Scientist: The target is an ester cyclase from Alphaproteobacteria.

Target sequence: MVEPLSARLVRRFYDEVWNHAEETAAREILAADLSFRGSIGEERVGAEGFIDYMRKIHRAFADYHCRIDHLVAEADSAAARMTFAGLHCGSLWGETPTGHTVTWAGAAFFTVRDGQIATIWVLGDTETLRRQLAGG

Starting minibinder: MPRLNIELRGVDPEKARRVRRALDFFYDGIAEDGDGSEEMIEIFAEYLSEFLPEDQIEEIRRALLAALERQR

Colleague: All structures and binding outcomes here are computed predictions, not measurements.

Scientist: Binder Asp33, in helix 1, forms a salt bridge with target Arg59. In helix 2, Met40 rests on target Gly90 and Pro97, and Phe44 on target Cys89. Does p.Asp33Lys/p.Met40Leu/p.Phe44Asp favour binding or disfavour it?

Colleague: It strongly disfavours predicted binding, and no reliable pose emerges. Lysine may repel the arginine, and aspartate may suit a nonpolar contact poorly. The starting design remains the current lead.

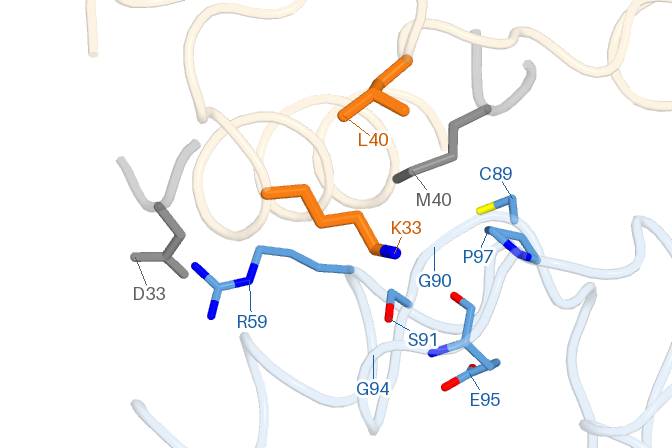
Swaps p.Met40Leu and p.Asp33Lys near target Arg59, Gly90 and Pro97, with old side chains gray, new ones orange and target residues blue. Each close-up shows one of several predicted models, with close polar atoms joined by dashes; the text follows the consensus of the predictions, so the two can differ.

Scientist: Binder Phe25, in helix 1, lies against target Ala21, Arg55, His58 and Arg59. Does p.Phe25Gln improve binding?

Colleague: Yes, in the prediction, and it becomes the current lead. Gln25 keeps only target Ala21. The binder shifts, its Asp35 replacing Asp28 and Asp33 at target Arg59. The repositioning may matter more than glutamine's own contact.

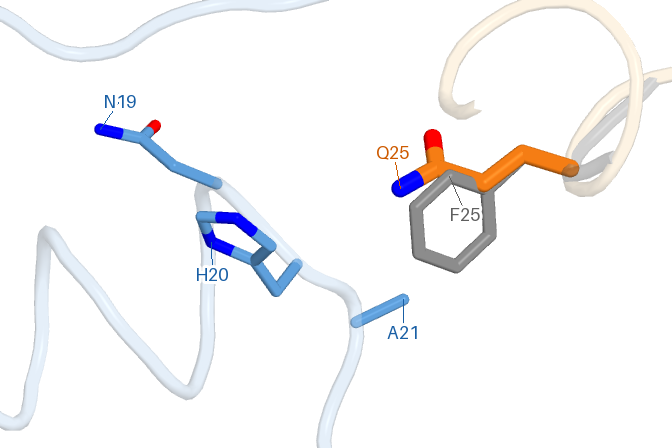
Swap p.Phe25Gln near target Asn19, His20 and Ala21.

Scientist: In binder helix 1, Arg18 pairs with target Asp63, which Ala22 also touches. Arg21 meets target His20 and hydrogen-bonds to the target's Asn19 backbone. Gain, loss or no change from p.Arg18Tyr/p.Arg21Pro/p.Ala22Gly?

Colleague: A large predicted loss, with no dependable placement. Both arginines go, and proline and glycine tend to destabilize helices, so several causes are plausible.

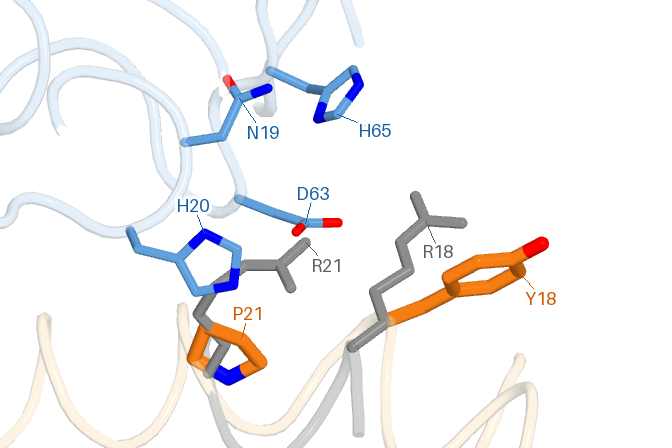
Swaps p.Arg21Pro and p.Arg18Tyr near target Asn19, His20 and Asp63.

Scientist: In binder helix 2, Phe44 now touches target Ala62, while Tyr47 lies on target Leu87 and hydrogen-bonds to Asp63, binder Arg18's partner. Hypothetically, would p.Arg18Ser/p.Phe44Leu/p.Tyr47Phe make binding worse or better?

Colleague: Far worse, as modelled, and the pose is uncertain. Removing both arginine's charge and tyrosine's hydroxyl may leave target Asp63 poorly partnered.

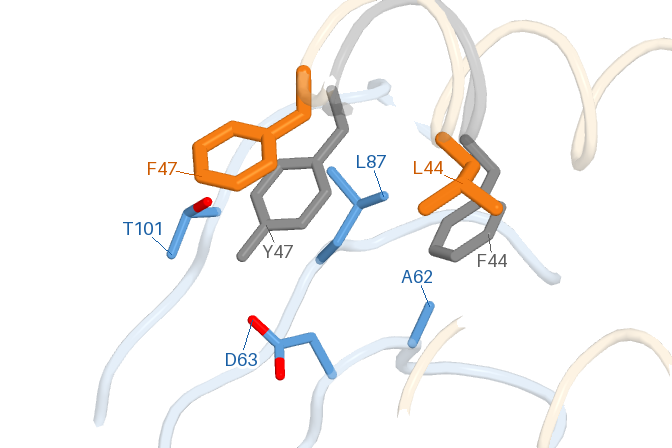
Swaps p.Tyr47Phe and p.Phe44Leu near target Ala62, Asp63 and Leu87.

Scientist: Binder Arg17, in helix 1, has no stable contact, loop residue Asp35 pairs with target Arg59, and Phe44 meets target Ala62. Does p.Arg17Ile/p.Asp35Leu/p.Phe44Trp hurt binding?

Colleague: Yes, predicted binding suffers badly. The pose moves, with Ile17 grazing target His20 and Trp44 still on Ala62. Leu35 touches target Arg59 but cannot form a salt bridge, which may contribute.

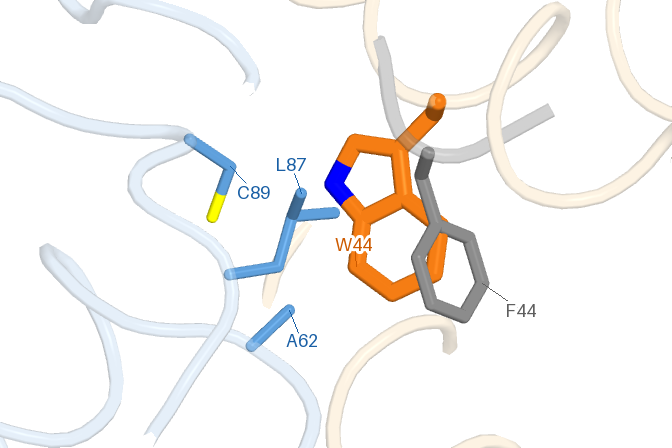
Swap p.Phe44Trp near target Ala62, Leu87 and Cys89.

Scientist: Binder Arg18, Ala22 and Tyr47 all contact target Asp63. Does p.Arg18Ile/p.Ala22Asn/p.Tyr47Phe raise, lower or preserve binding?

Colleague: It sharply lowers expected binding, leaving no credible pose. Again the charge and hydroxyl facing that aspartate disappear together, a possible cause.

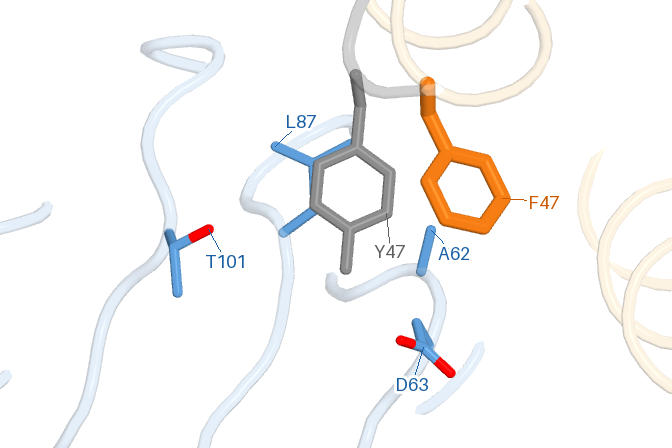
Swap p.Tyr47Phe near target Ala62, Asp63 and Leu87.

Scientist: Take p.Ala22Asn alone, where the binder's alanine sits against target Asp63. Does it favour binding or disfavour it?

Colleague: It disfavours predicted binding. Asn22 touches target Ala62 and hydrogen-bonds to Asp63, including its backbone. But the binder shifts, and its helix 2 loses contacts with target Cys89 and Leu87. The larger side chain may cost more packing than its hydrogen bonds repay.

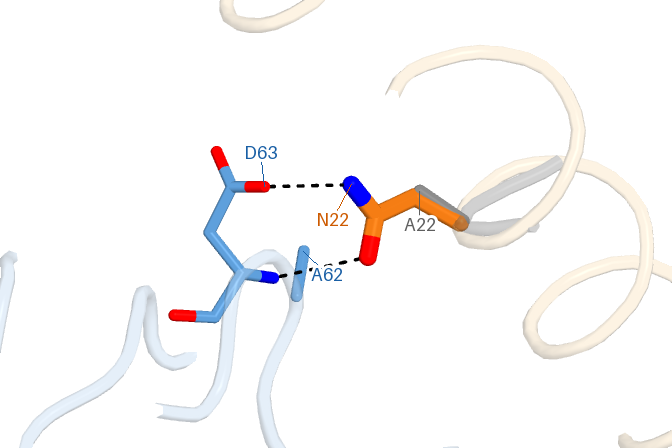
Swap p.Ala22Asn near target Ala62 and Asp63.

Scientist: Binder Ile43, in helix 2, nestles against target Leu87, Cys89, Pro97 and Gly99. Tyr47 bonds to target Asp63, and Arg17 has no regular partner. Does p.Arg17Glu/p.Ile43Val/p.Tyr47Phe improve binding?

Colleague: No, computed binding is much worse. Glu17 only brushes target His20, the shorter Val43 misses Cys89 and Pro97, and Phe47 keeps its packing without the hydrogen bond. Either loss could matter.

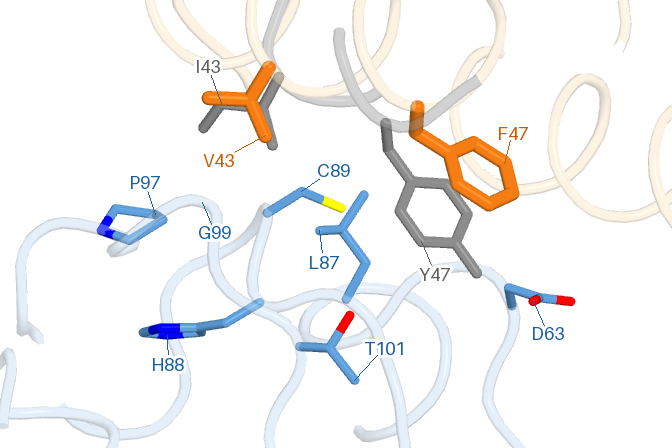
Swaps p.Ile43Val and p.Tyr47Phe near target Asp63, Leu87, Cys89 and Pro97.

Scientist: Binder Phe51, in helix 2, makes no lasting target contact. Gain, loss or no change from p.Phe51Tyr?

Colleague: A large predicted loss. Tyr51 makes none either, while binder Gln25 gains a hydrogen bond to target His58 and binder Asp33 a salt bridge to Arg59. The contacts don't explain this result.

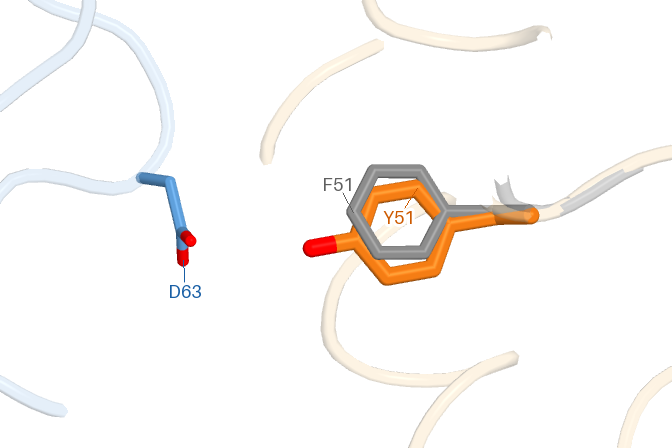
Swap p.Phe51Tyr near target Asp63.

Scientist: Binder Gln25 touches target Ala21, Met40 touches target Cys89, and Phe51 has no steady partner. Would p.Gln25Phe/p.Met40Ser/p.Phe51Tyr be expected to make binding worse or better?

Colleague: Better, by the prediction, making this the current lead. Phe25 covers target Ala21, Arg55 and His58, Ser40 skims Cys89 and Pro97, and Tyr51 grazes Asp63. The pose shifts, and binder Asp28 and Asp33 pair with target Arg59 again. The position 25 and 51 swaps each go against earlier results, so context seems important, but Ser40 is never tested alone.

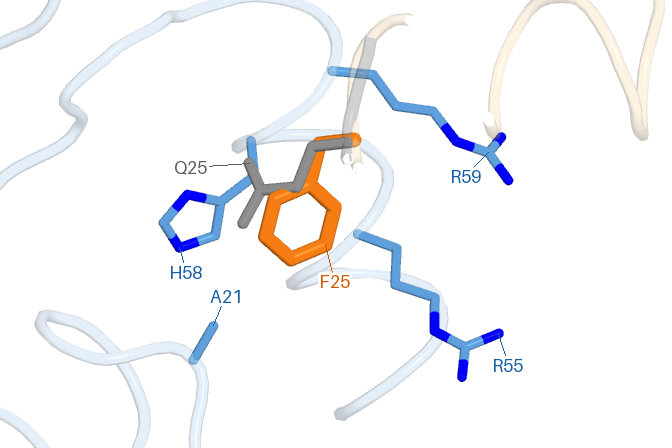
Swap p.Gln25Phe near target Ala21, Arg55, His58 and Arg59.

Scientist: Along binder helix 1, Phe25 covers that patch, Phe26 meets target Cys89, and Gly29 just reaches target Arg59. Does p.Phe25Trp/p.Phe26Tyr/p.Gly29Asn hurt binding?

Colleague: Yes, severely in the prediction, with no trustworthy pose. Every swap adds bulk, so crowding is a plausible cause.

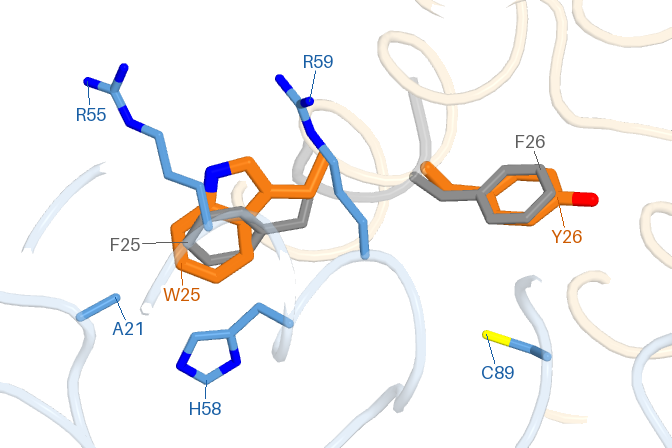
Swaps p.Phe25Trp and p.Phe26Tyr near target Arg55, His58 and Cys89.

Scientist: Binder Arg18 pairs with target Asp63, and Gly29 lies near target Arg59. Tyr47 contacts target Ala62 and Leu87 and bonds to Asp63. Does p.Arg18Lys/p.Gly29Leu/p.Tyr47Glu raise, lower or preserve binding?

Colleague: It greatly lowers modelled binding, and no convincing pose remains. Glutamate would replace an aromatic ring with negative charge beside target Asp63, and leucine may not fit where glycine did.

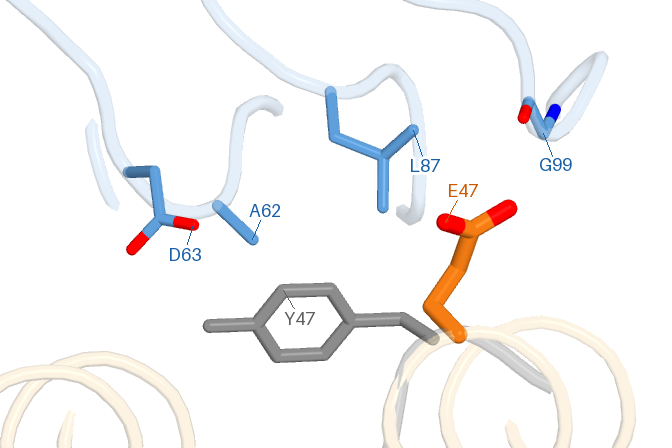
Swap p.Tyr47Glu near target Ala62, Asp63 and Leu87.

Scientist: Neither binder Val11, in a loop, nor Glu50, in helix 2, steadily touches the target. Does p.Val11Ser/p.Glu50Lys favour binding or disfavour it?

Colleague: Neither, the prediction suggests, so the current lead stays. Both positions remain out of contact, which probably explains the tolerance. Binder Glu32 replaces Asp28 at target Arg59.

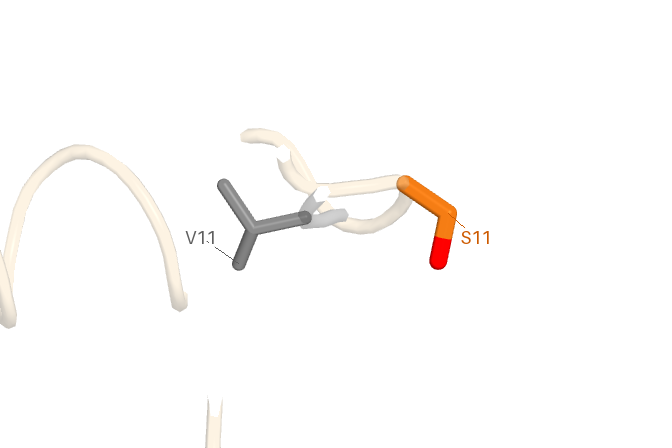
Swap p.Val11Ser, with no target residue close enough to be drawn.

Scientist: Binder Asp28 and Asp33, both in helix 1, form salt bridges with target Arg59, and Tyr51 grazes target Asp63. Does p.Asp28Met/p.Asp33Lys/p.Tyr51Trp improve binding?

Colleague: No, predicted binding weakens. Met28 lies against target Arg55 and Arg59, Lys33 brings positive charge close to Arg59, and Trp51 finds no stable contact. Trading attraction for repulsion is a likely contributor.

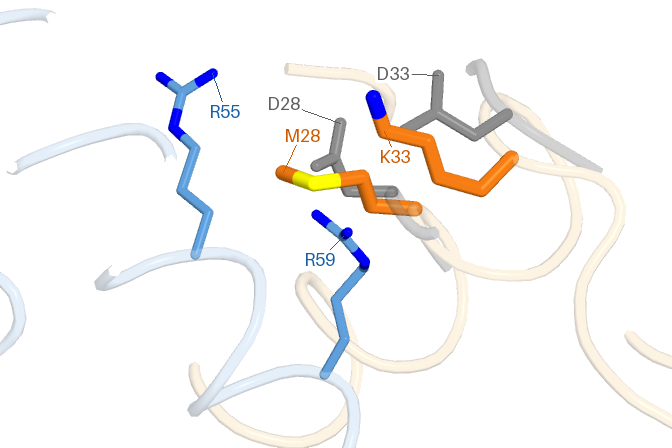
Swaps p.Asp28Met and p.Asp33Lys near target Arg55 and Arg59.

Scientist: Binder Ala22 rests on target Ala62, and Ile43 on target Cys89 and Pro97. Gain, loss or no change from p.Ala22Val/p.Ile43Phe?

Colleague: A predicted loss. Val22 also reaches target Asp63, Phe43 moves over to Thr98 and Gly99, and binder Tyr47 leaves target Ala62. The larger side chains may fit these sites less snugly.

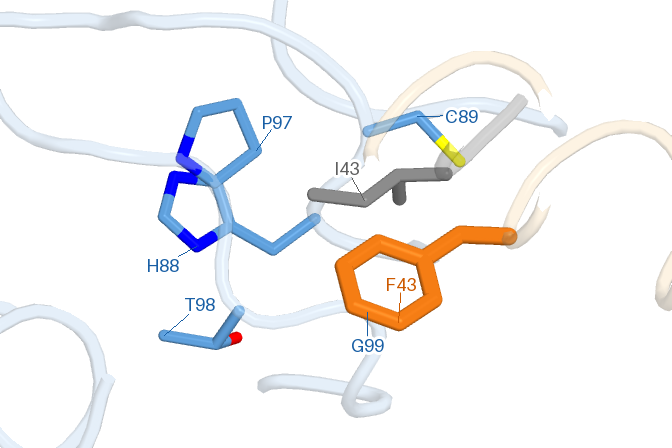
Swap p.Ile43Phe near target Cys89, Pro97, Thr98 and Gly99.

Scientist: Binder Phe25 contacts target Ala21, Arg55 and His58, and Phe26 contacts target Cys89. Hypothetically, would p.Phe25Tyr/p.Phe26Tyr make binding worse or better?

Colleague: Neither, as computed, and the current lead is unchanged. Both rings keep their partners, though binder Ile43 loses target Cys89. The hydroxyls seem to fit, which points to Trp25 or Asn29 in the earlier variant containing Tyr26.

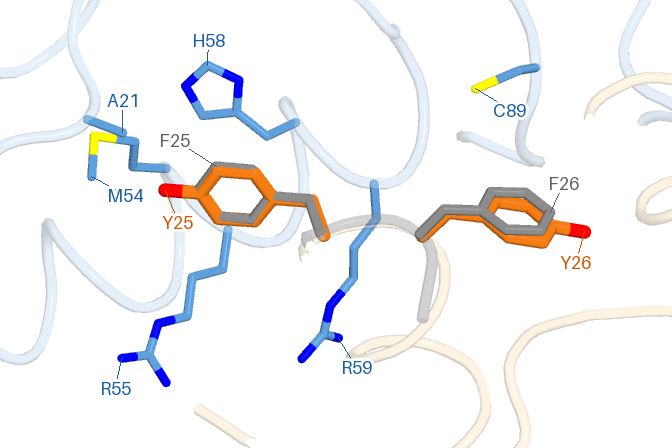
Swaps p.Phe25Tyr and p.Phe26Tyr near target Arg55, His58 and Cys89.

Scientist: Binder Asp28 pairs with target Arg59, while Glu50 has no steady contact. Does p.Asp28Ser/p.Glu50Arg hurt binding?

Colleague: No, it helps predicted binding, and this variant becomes the current lead. Ser28 hydrogen-bonds to target Arg59, binder Glu32 gains a salt bridge there, and Arg50 brushes target Leu87. Binder Arg18 loses its salt bridge to target Asp63. A better arrangement around Arg59 is possible, but neither swap is isolated.

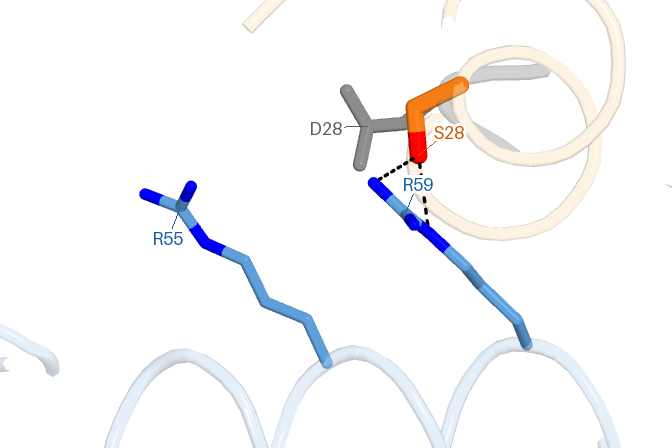
Swap p.Asp28Ser near target Arg55 and Arg59.

Scientist: Which design is best overall?

Colleague: That last one, carrying p.Asp28Ser/p.Met40Ser/p.Glu50Arg/p.Phe51Tyr relative to the start. It has a confidently modelled interface and is predicted to bind far better than the starting design.

Final sequence: MPRLNIELRGVDPEKARRVRRALDFFYSGIAEDGDGSEESIEIFAEYLSRYLPEDQIEEIRRALLAALERQR

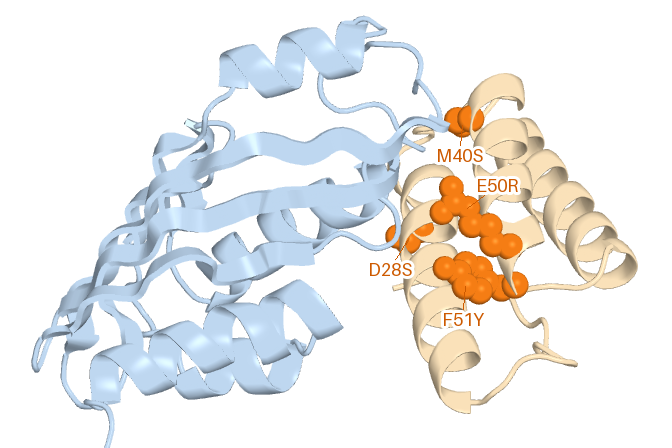
The whole final complex, target pale blue and binder pale orange, with side chains that differ from the start as orange spheres.

Scientist: What does this target want from a binder?

Colleague: The predictions favour acidic and hydrogen-bonding partners for target Arg59, here binder Glu32, Asp33 and Ser28. In this pose they favour phenylalanine or tyrosine at binder 25, against target Ala21, Arg55 and His58, and at 26, against Cys89, although Gln25 suits a shifted pose.

On binder helix 2, they favour Ile43 against target Cys89 and Pro97, supported by Phe44 and a small Ser40, and Tyr47 packing on target Ala62 and Leu87 while bonding to Asp63. Binder Arg18 meets target Asp63, and Arg21 meets target His20 and Ala21. Every variant replacing binder 18, 21, 43, 44 or 47 fares worse, though always with other swaps.

The predictions argue against enlarging binder Ala22 and, less directly, against lysine at 33, bulk at Gly29, helix breakers in helix 1 and losing Tyr47's hydroxyl. Added hydrogen bonds alone do not ensure better predicted binding.